The target is a GNAT family acetyltransferase from Streptococcus.

Target sequence: MKISQFSKHYQVRKLADADLEQVLVLYQTNPLYFEHFPPLPSLESLANDLVDCPPGKELSDKYFLGFWDKERLVAILDLIDGYPTEDTAYIGLFMVDSRLAGQGLGSKVIAELLSRLATHFKKVRLGYVESNPQASHFWSKVGFCPTGEVKELAGKTIVIAEYALDEY

Starting nanobody, numbered sequentially along its chain: QLQLVESGGGLVQAGGSLRLSCTASGSYNSMGWFRQGPGKEREFVAVIDKVGSETYYVDSVKGRFTISRDNAKNTLYLQMNSLKSEDTAVYYCAAFNYRYPEIQYWGKGTRVTVSS

Predicted starting complex, target first:
């Protein structure tokens, strides 16, 4: 995958240790996410975000990406290549700097991402907390559909949703 | 590879107390306890975040069980008070990330038996 092609408007690159202070600031603009998906963010928890993979995947399958407007981090994406199946891209996290929100920035970024992923995958998959209306409204608005699969994990009910990537 | 080793299980009378420990080979974000009673599926018990400020419990243990962690020792604890026969289970330490809706790391378990 050529990650530089994921956005026409932003520079897309892998995040590294040097970026984690800016990542923490962006995370802190989205406190509702962490009320639904603990733990609360810290530099230590963010270091794990750089390397965390789902079962059966390796760091080479992980794309923990920043979307940059020059030196400003505007969005973060955790993308896993081939989870749970090889034809599926998995979004572990998508977050925009809420101070920059207000003109559909998140929807535009996802729309461009999906068009680029269509050349490599048949579908995109993610989970969101059932009781989080912001997440359910956002993902539904950009075209994700609940699969009917629900995961109970450590006191949270997680809805699984997918986007079918059409070539036509 | 994160390794998790539980200890502290044993036989205890109803109304008694027991403290479980789980030593991790490294640091991880969310850690928690799960349990599997005889003939039952594994169920969630308690979770604590990395910094220890957020905790969640299954309703059946609220007010009786306390989860805590010592990050300097990479150790997770479960203080179990006012034990009941229905708390009899193998208790598993787990480490996970909610973003991936499967638990990645499990301990081997420690047995807790609550007798009347």
């Amino acid at each position: 995958m050529k990650i530089s092609q994921f956005s026409k408007h932003y520079q897309v690159r892998k995040l590294a240790d040097a970026d984690l202070e800016q990542v923490l600031v962006l995370y802190q603009t989205n406190p509702l996410y962490f009320e639904h998906f603990p733990p609360l963010p810290s530099l230590e928890s963010l270091a794990n975000d750089l390397v965390d993979c789902p079962p059966g995947k390796e760091l080479s399958d992980k794309y923990f990406l920043g979307f940059w407007d020059k030196e400003r981090l505007v969005a973060i994406l955790d993308l896993i290549d081939g989870y749970p199946t090889e034809d599926t891209a998995y979004i572990g996290l998508f977050m925009v700097d809420s101070r920059l929100a207000g003109q559909g920035l998140g929807s535009k970024v996802i729309a461009e991402l999906l068009s680029r992923l269509a050349t490599h995958f048949k579908k995109v998959r993610l989970g969101y907390v059932e009781s989080n209306p912001q997440a359910s409204h956002f993902w539904s608005k950009v075209g994700f559909c609940p699969t009917g699969e629900v995961k109970e994990l450590a006191g949270k009910t997680i809805v699984i949703a997918e986007y079918a990537l059409d070539e036509y | 590879q994160l390794q998790l080793v539980e200890s502290g299980g044993g036989l205890v009378q109803a109304g008694g107390s027991l403290r479980l420990s789980c030593t991790a080979s490294g640091s991880y974000n969310s850690m928690g306890w799960f349990r599997q009673g005889p003939g039952k599926e594994r169920e969630f018990v308690a979770v604590i975040d990395k910094v220890g400020s957020e905790t969640y419990y299954v309703d059946s243990v609220k007010g009786r069980f306390t989860i805590s962690r010592d990050n300097a020792k990479n150790t997770l604890y479960l203080q179990m008070n006012s034990l009941k026969s229905e708390d009899t289970a193998v208790y598993y330490c787990a480490a996970f990330n909610y973003r991936y809706p499967e638990i990645q790391y499990w301990g081997k378990g420690t047995r807790v038996t609550v007798s009347s």

Every structure and binding change here is a computer prediction, not a measurement.

The first round changes the binder's Asn29, which only grazes the target's Asp52, to Gly, and Thr55, which has no lasting target contact, to Ser. Does that make a stronger binder or a weaker one? A stronger one, by prediction, so it becomes the parent sequence for further substitutions. Neither new residue holds on to the target, but the binder's Lys50, Val51 and Glu54 gain contacts with the target's Asp52, Glu44 and Leu40, respectively. The benefit seems indirect, and neither substitution can be credited alone.

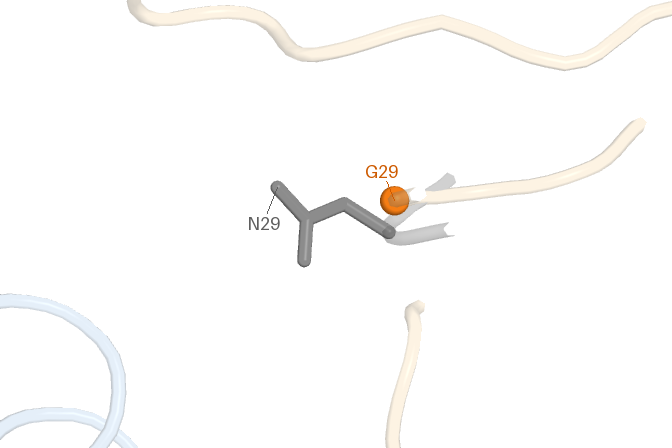
Asn29 to Gly, with the old binder laid onto the new pose, old in gray and new in orange; target residues, blue in close-ups, are too distant to appear. The close-ups each come from a single predicted structure, whose polar contacts are dashed; the text counts only contacts that most of the models share.

The binder's Phe96 rests against the target's Leu153 and Ala154. How does Phe96 to Ile compare with the parent sequence? Its predicted affinity falls far short. Ile still touches Leu153 but not Ala154, and its branched shape may be a poor stand-in for a flat ring.

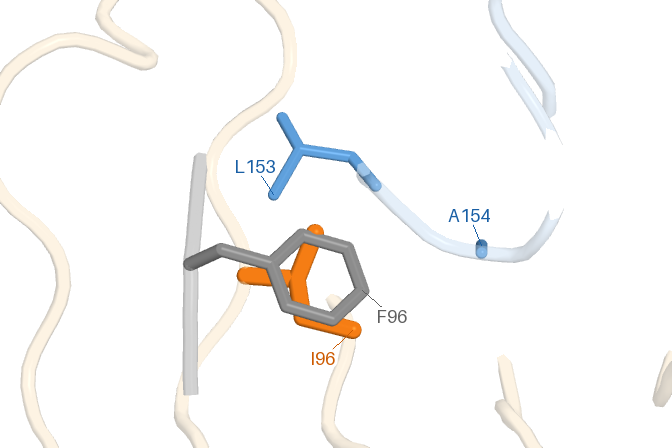
Phe96 to Ile beside the target's Leu153 and Ala154.

The binder's Glu102 forms a salt bridge with the target's Arg125 and lies against Tyr90, Lys151 and Ile160, near the like charge of Glu149. Which word fits Glu102 to Tyr, stronger or weaker? Weaker, and by a wide predicted margin. Tyr leaves those partners for the target's Pro55. The salt bridge is probably worth more than any relief from repulsion.

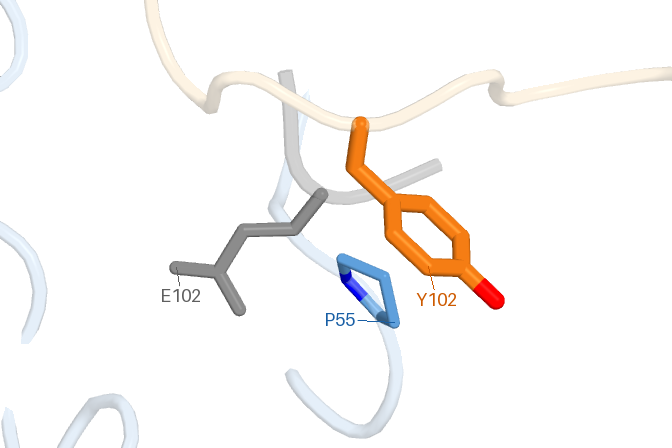
Glu102 to Tyr near the target's Pro55, with the old binder laid onto the new pose.

The binder's Tyr98 sits among the target's Phe37, Pro38, Leu153 and Ala154. Is Tyr98 to Trp bad news for binding? No, the prediction is about neutral, and Tyr stays. Trp keeps those contacts and also reaches the target's Lys156 and Ile158, which suggests that the smaller ring already covers the surface that counts.

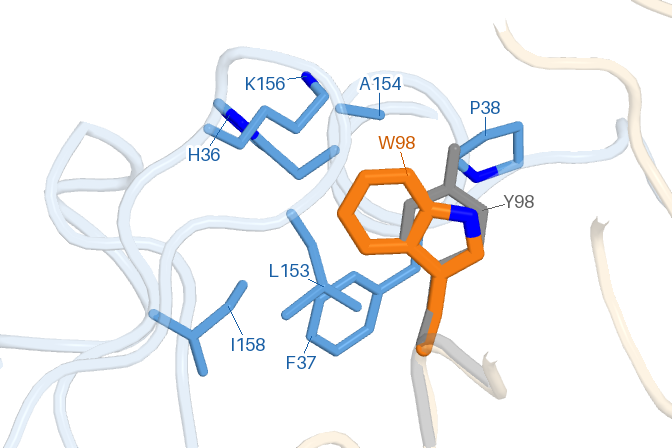
Tyr98 to Trp among the target's Phe37, Pro38, Leu153, Ala154, Lys156 and Ile158.

Glu102 to Trp again replaces the binder's partner for the target's Arg125. Which binds more strongly, this variant or the parent sequence? The parent sequence, as modelled. The binder shifts its pose, and Trp settles against the target's Pro54, Pro55, Tyr83 and Tyr90. That packing may soften the loss, but neither aromatic residue tried here makes up for the carboxylate.

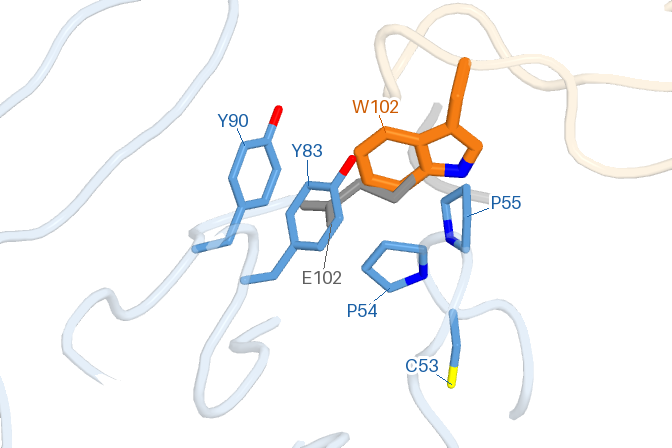
Glu102 to Trp near the target's Pro54, Pro55, Tyr83 and Tyr90, with the old binder laid onto the new pose.

The binder's Tyr100 nestles against the target's Cys53, Pro54, Ile80, Tyr90 and Gly92, and hydrogen-bonds to Lys62, Asp78 and the backbone of Asp52. Does Tyr100 to Phe send binding up, down or nowhere? Up, in the prediction, and Phe100 joins the parent sequence. The hydrogen bonds vanish while most of the ring's packing survives, and the binder's Ser53 and Glu54 pick up the target's Ser42. Burying a hydroxyl means stripping water from it, and those bonds may not have repaid that cost.

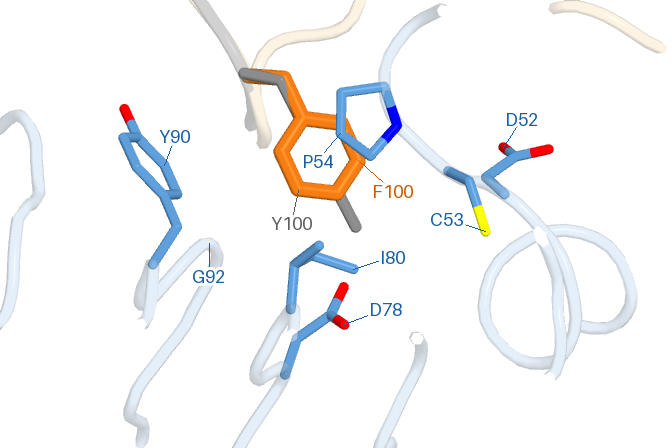
Tyr100 to Phe among the target's Cys53, Pro54, Asp78, Ile80 and Tyr90.

The binder's Gln104 hydrogen-bonds to the backbone of the target's Glu152 and leans on Leu153. Does Gln104 to Phe give a stronger binder or a weaker one? A weaker one is predicted. Phe keeps the Leu153 contact, but its side chain cannot make the hydrogen bond, which likely explains the drop.

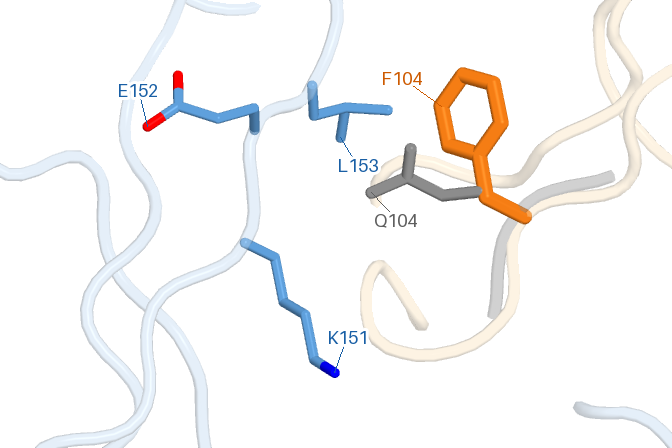
Gln104 to Phe beside the target's Lys151, Glu152 and Leu153.

The binder's Arg99 forms salt bridges with the target's Asp49 and Asp78, hydrogen-bonds to Tyr27, and touches Gly92 and Leu93. How does Arg99 to His compare with the parent sequence? It comes out ahead in computed affinity and is carried forward. His gives up the salt bridges, but hydrogen-bonds to Asp78 and fits against the target's Phe64, Gly92 and Leu93. A compact polar group may suit this partly hydrophobic spot better than a long, charged one.

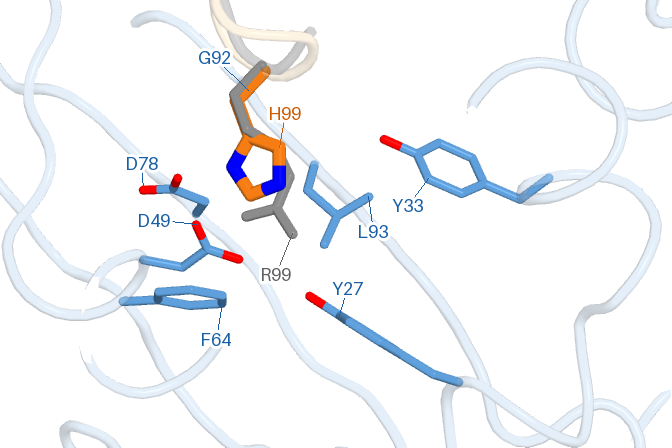
Arg99 to His among the target's Tyr27, Asp49, Phe64, Asp78, Gly92 and Leu93.

The binder's Ile103 lies against the target's Pro55. Is binding stronger or weaker with Ile103 to Ala? Neither; it is predicted to be about equal, and Ile stays. Ala still reaches Pro55, as the binder's Tyr105 now does, so the extra bulk seems dispensable.

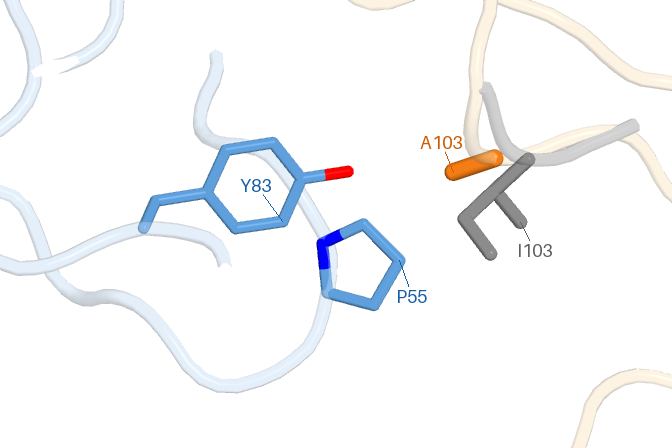
Ile103 to Ala near the target's Pro55 and Tyr83.

In the current parent sequence, Phe96 touches just the target's Leu153. Is Phe96 to Arg bad news? Yes, predicted binding suffers badly. No reliable pose emerges, so there are no new contacts to interpret. Taken with the Ile variant, this suggests that the position prefers an uncharged aromatic ring.

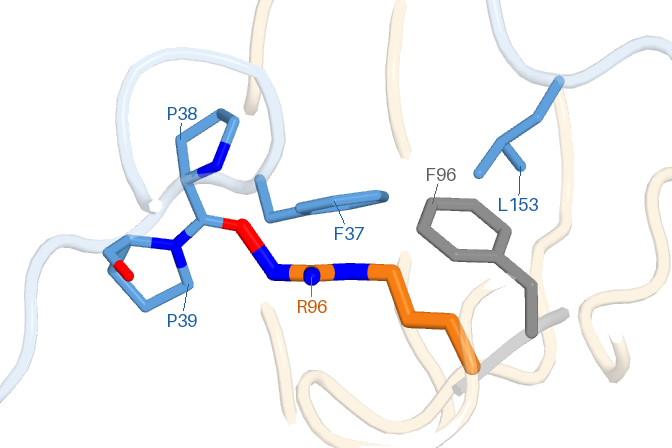
Phe96 to Arg with the target's Phe37, Pro38, Pro39 and Leu153.

This round pairs Phe100 to His with Gln104 to Tyr. The binder's Phe100 occupies the target's pocket around Pro54, Ile80 and Tyr90, while Gln104 bonds to the target's Glu152 backbone. Which binds more strongly, variant or parent sequence? The prediction favors the parent sequence by far. The variant cannot be placed on the target with confidence. A more polar ring in the pocket, the missing amide, or both could be responsible.

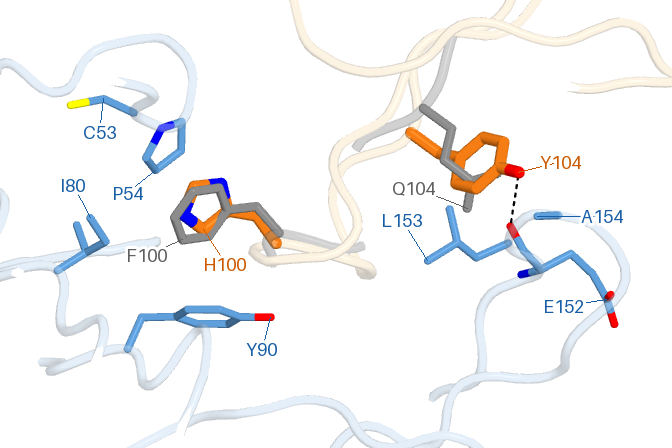
Phe100 to His and Gln104 to Tyr with the target's Pro54, Ile80, Tyr90, Glu152 and Leu153.

The binder's His99 bonds to the target's Asp78 and touches Phe64, Gly92 and Leu93. With His99 to Asn, is binding up, down or flat? Roughly flat, as computed, so His remains. Asn keeps the Asp78 hydrogen bond and the Gly92 contact. A compact partner for Asp78 therefore seems to matter more than the ring's extra packing.

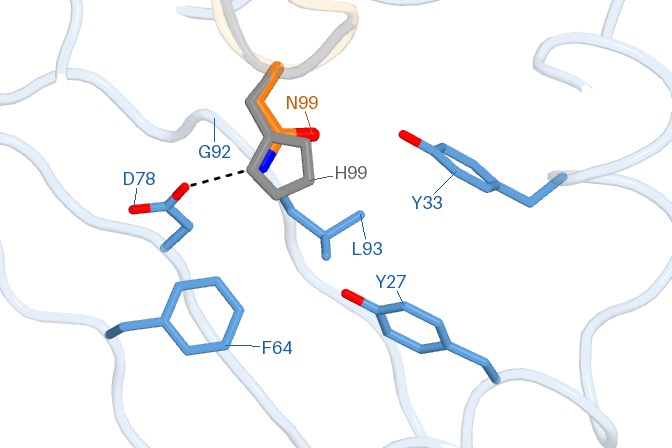
His99 to Asn among the target's Phe64, Asp78, Gly92 and Leu93.

The binder's Asn97 hydrogen-bonds to the target's Asp52. Does Asn97 to Trp make a stronger binder or a weaker one? A much weaker one, according to the prediction. Trp retains a bond to Asp52 and adds the target's Pro55, so its own contacts do not explain the result. Its bulk may disturb other binder residues, since Tyr28, Asp49 and His99 each lose a target contact.

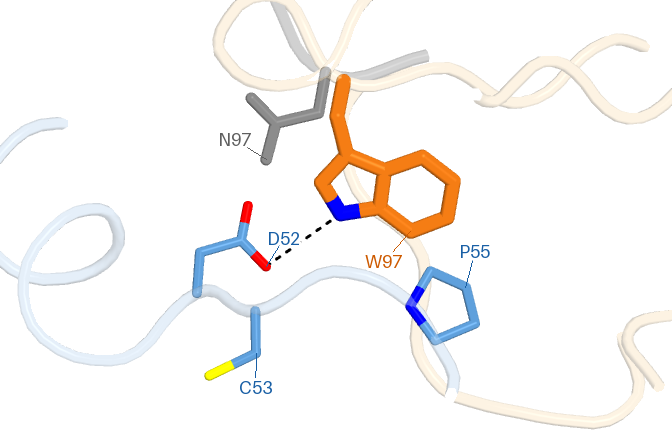
Asn97 to Trp beside the target's Asp52, Cys53 and Pro55.

The binder's Val51 tucks against Glu44, Ser45 and Asn48 on a target helix. How does Val51 to Tyr measure up to the parent sequence? It falls short in modelled affinity. Tyr touches only Glu44, perhaps because its long ring cannot sit as snugly against the helix.

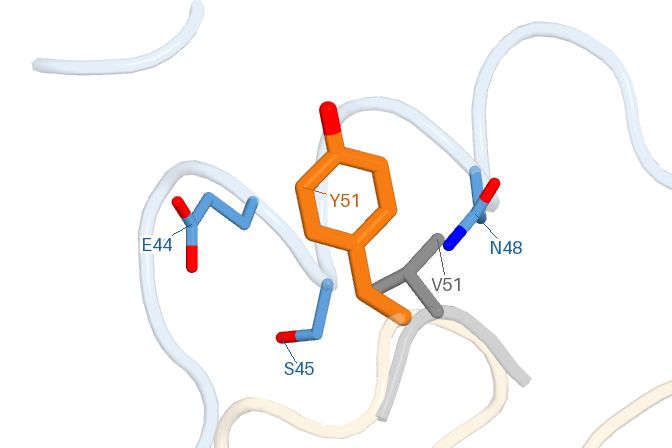
Val51 to Tyr beside the target's Glu44, Ser45 and Asn48.

Phe100 to Asn and Gln104 to Trp together replace the binder's ring against the target's Ile80 and Tyr90 and its amide at the target's Glu152. Stronger or weaker? Far weaker in the prediction, with no trustworthy pose. Lost pocket packing and a lost hydrogen bond are both plausible causes, and this round cannot separate them.

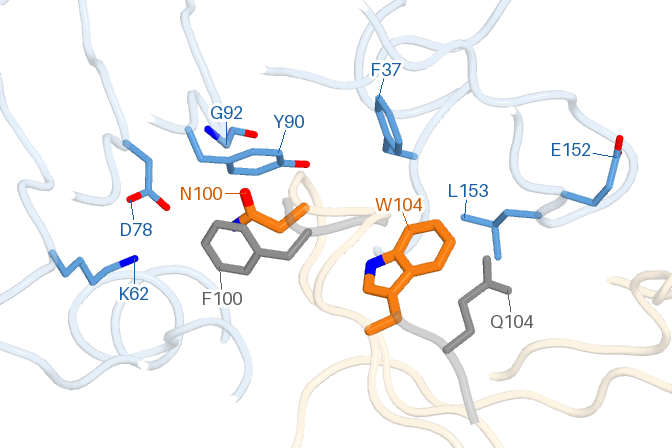
Phe100 to Asn and Gln104 to Trp with the target's Lys62, Asp78, Tyr90, Glu152 and Leu153.

The best design carries Asn29 to Gly, Thr55 to Ser, Arg99 to His and Tyr100 to Phe. It is predicted to bind far better than the start, with a confidently modelled interface.

Final sequence: QLQLVESGGGLVQAGGSLRLSCTASGSYGSMGWFRQGPGKEREFVAVIDKVGSESYYVDSVKGRFTISRDNAKNTLYLQMNSLKSEDTAVYYCAAFNYHFPEIQYWGKGTRVTVSS

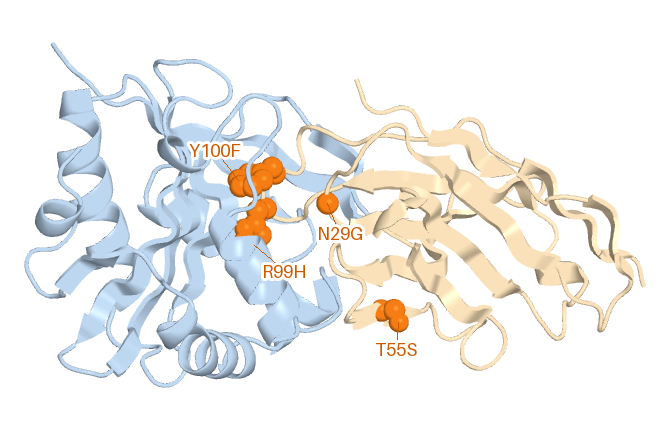
The final complex, with the target in pale blue, the binder in pale orange and side chains that differ from the start as orange spheres.

So what does this target want? The predictions favor an interface built mainly on binder positions 96 to 104. They prefer Phe at 96, against the target's Leu153, and Phe over Tyr at 100, in the pocket formed by the target's Cys53, Pro54, Ile80 and Tyr90. Either Tyr or Trp serves at 98, and either Ile or Ala at 103.

Around those rings, the predictions favor well-matched polar groups: Asn97 for the target's Asp52, His or Asn at 99 for its Asp78, Glu102 for its Arg125, and Gln104 for its Glu152 backbone. Outside that loop, they favor a small hydrophobic Val51 against the target helix, and Gly29 and Ser55 as a pair.

They argue against putting large aromatic residues at 51, 97, 102 or 104, and against trading the ring at 96 for a branched or charged side chain. Polar contacts need judging one by one: predicted binding falls when the salt bridge at 102 goes, yet rises with substitutions that remove the salt bridges at 99 and the hydrogen bonds at 100.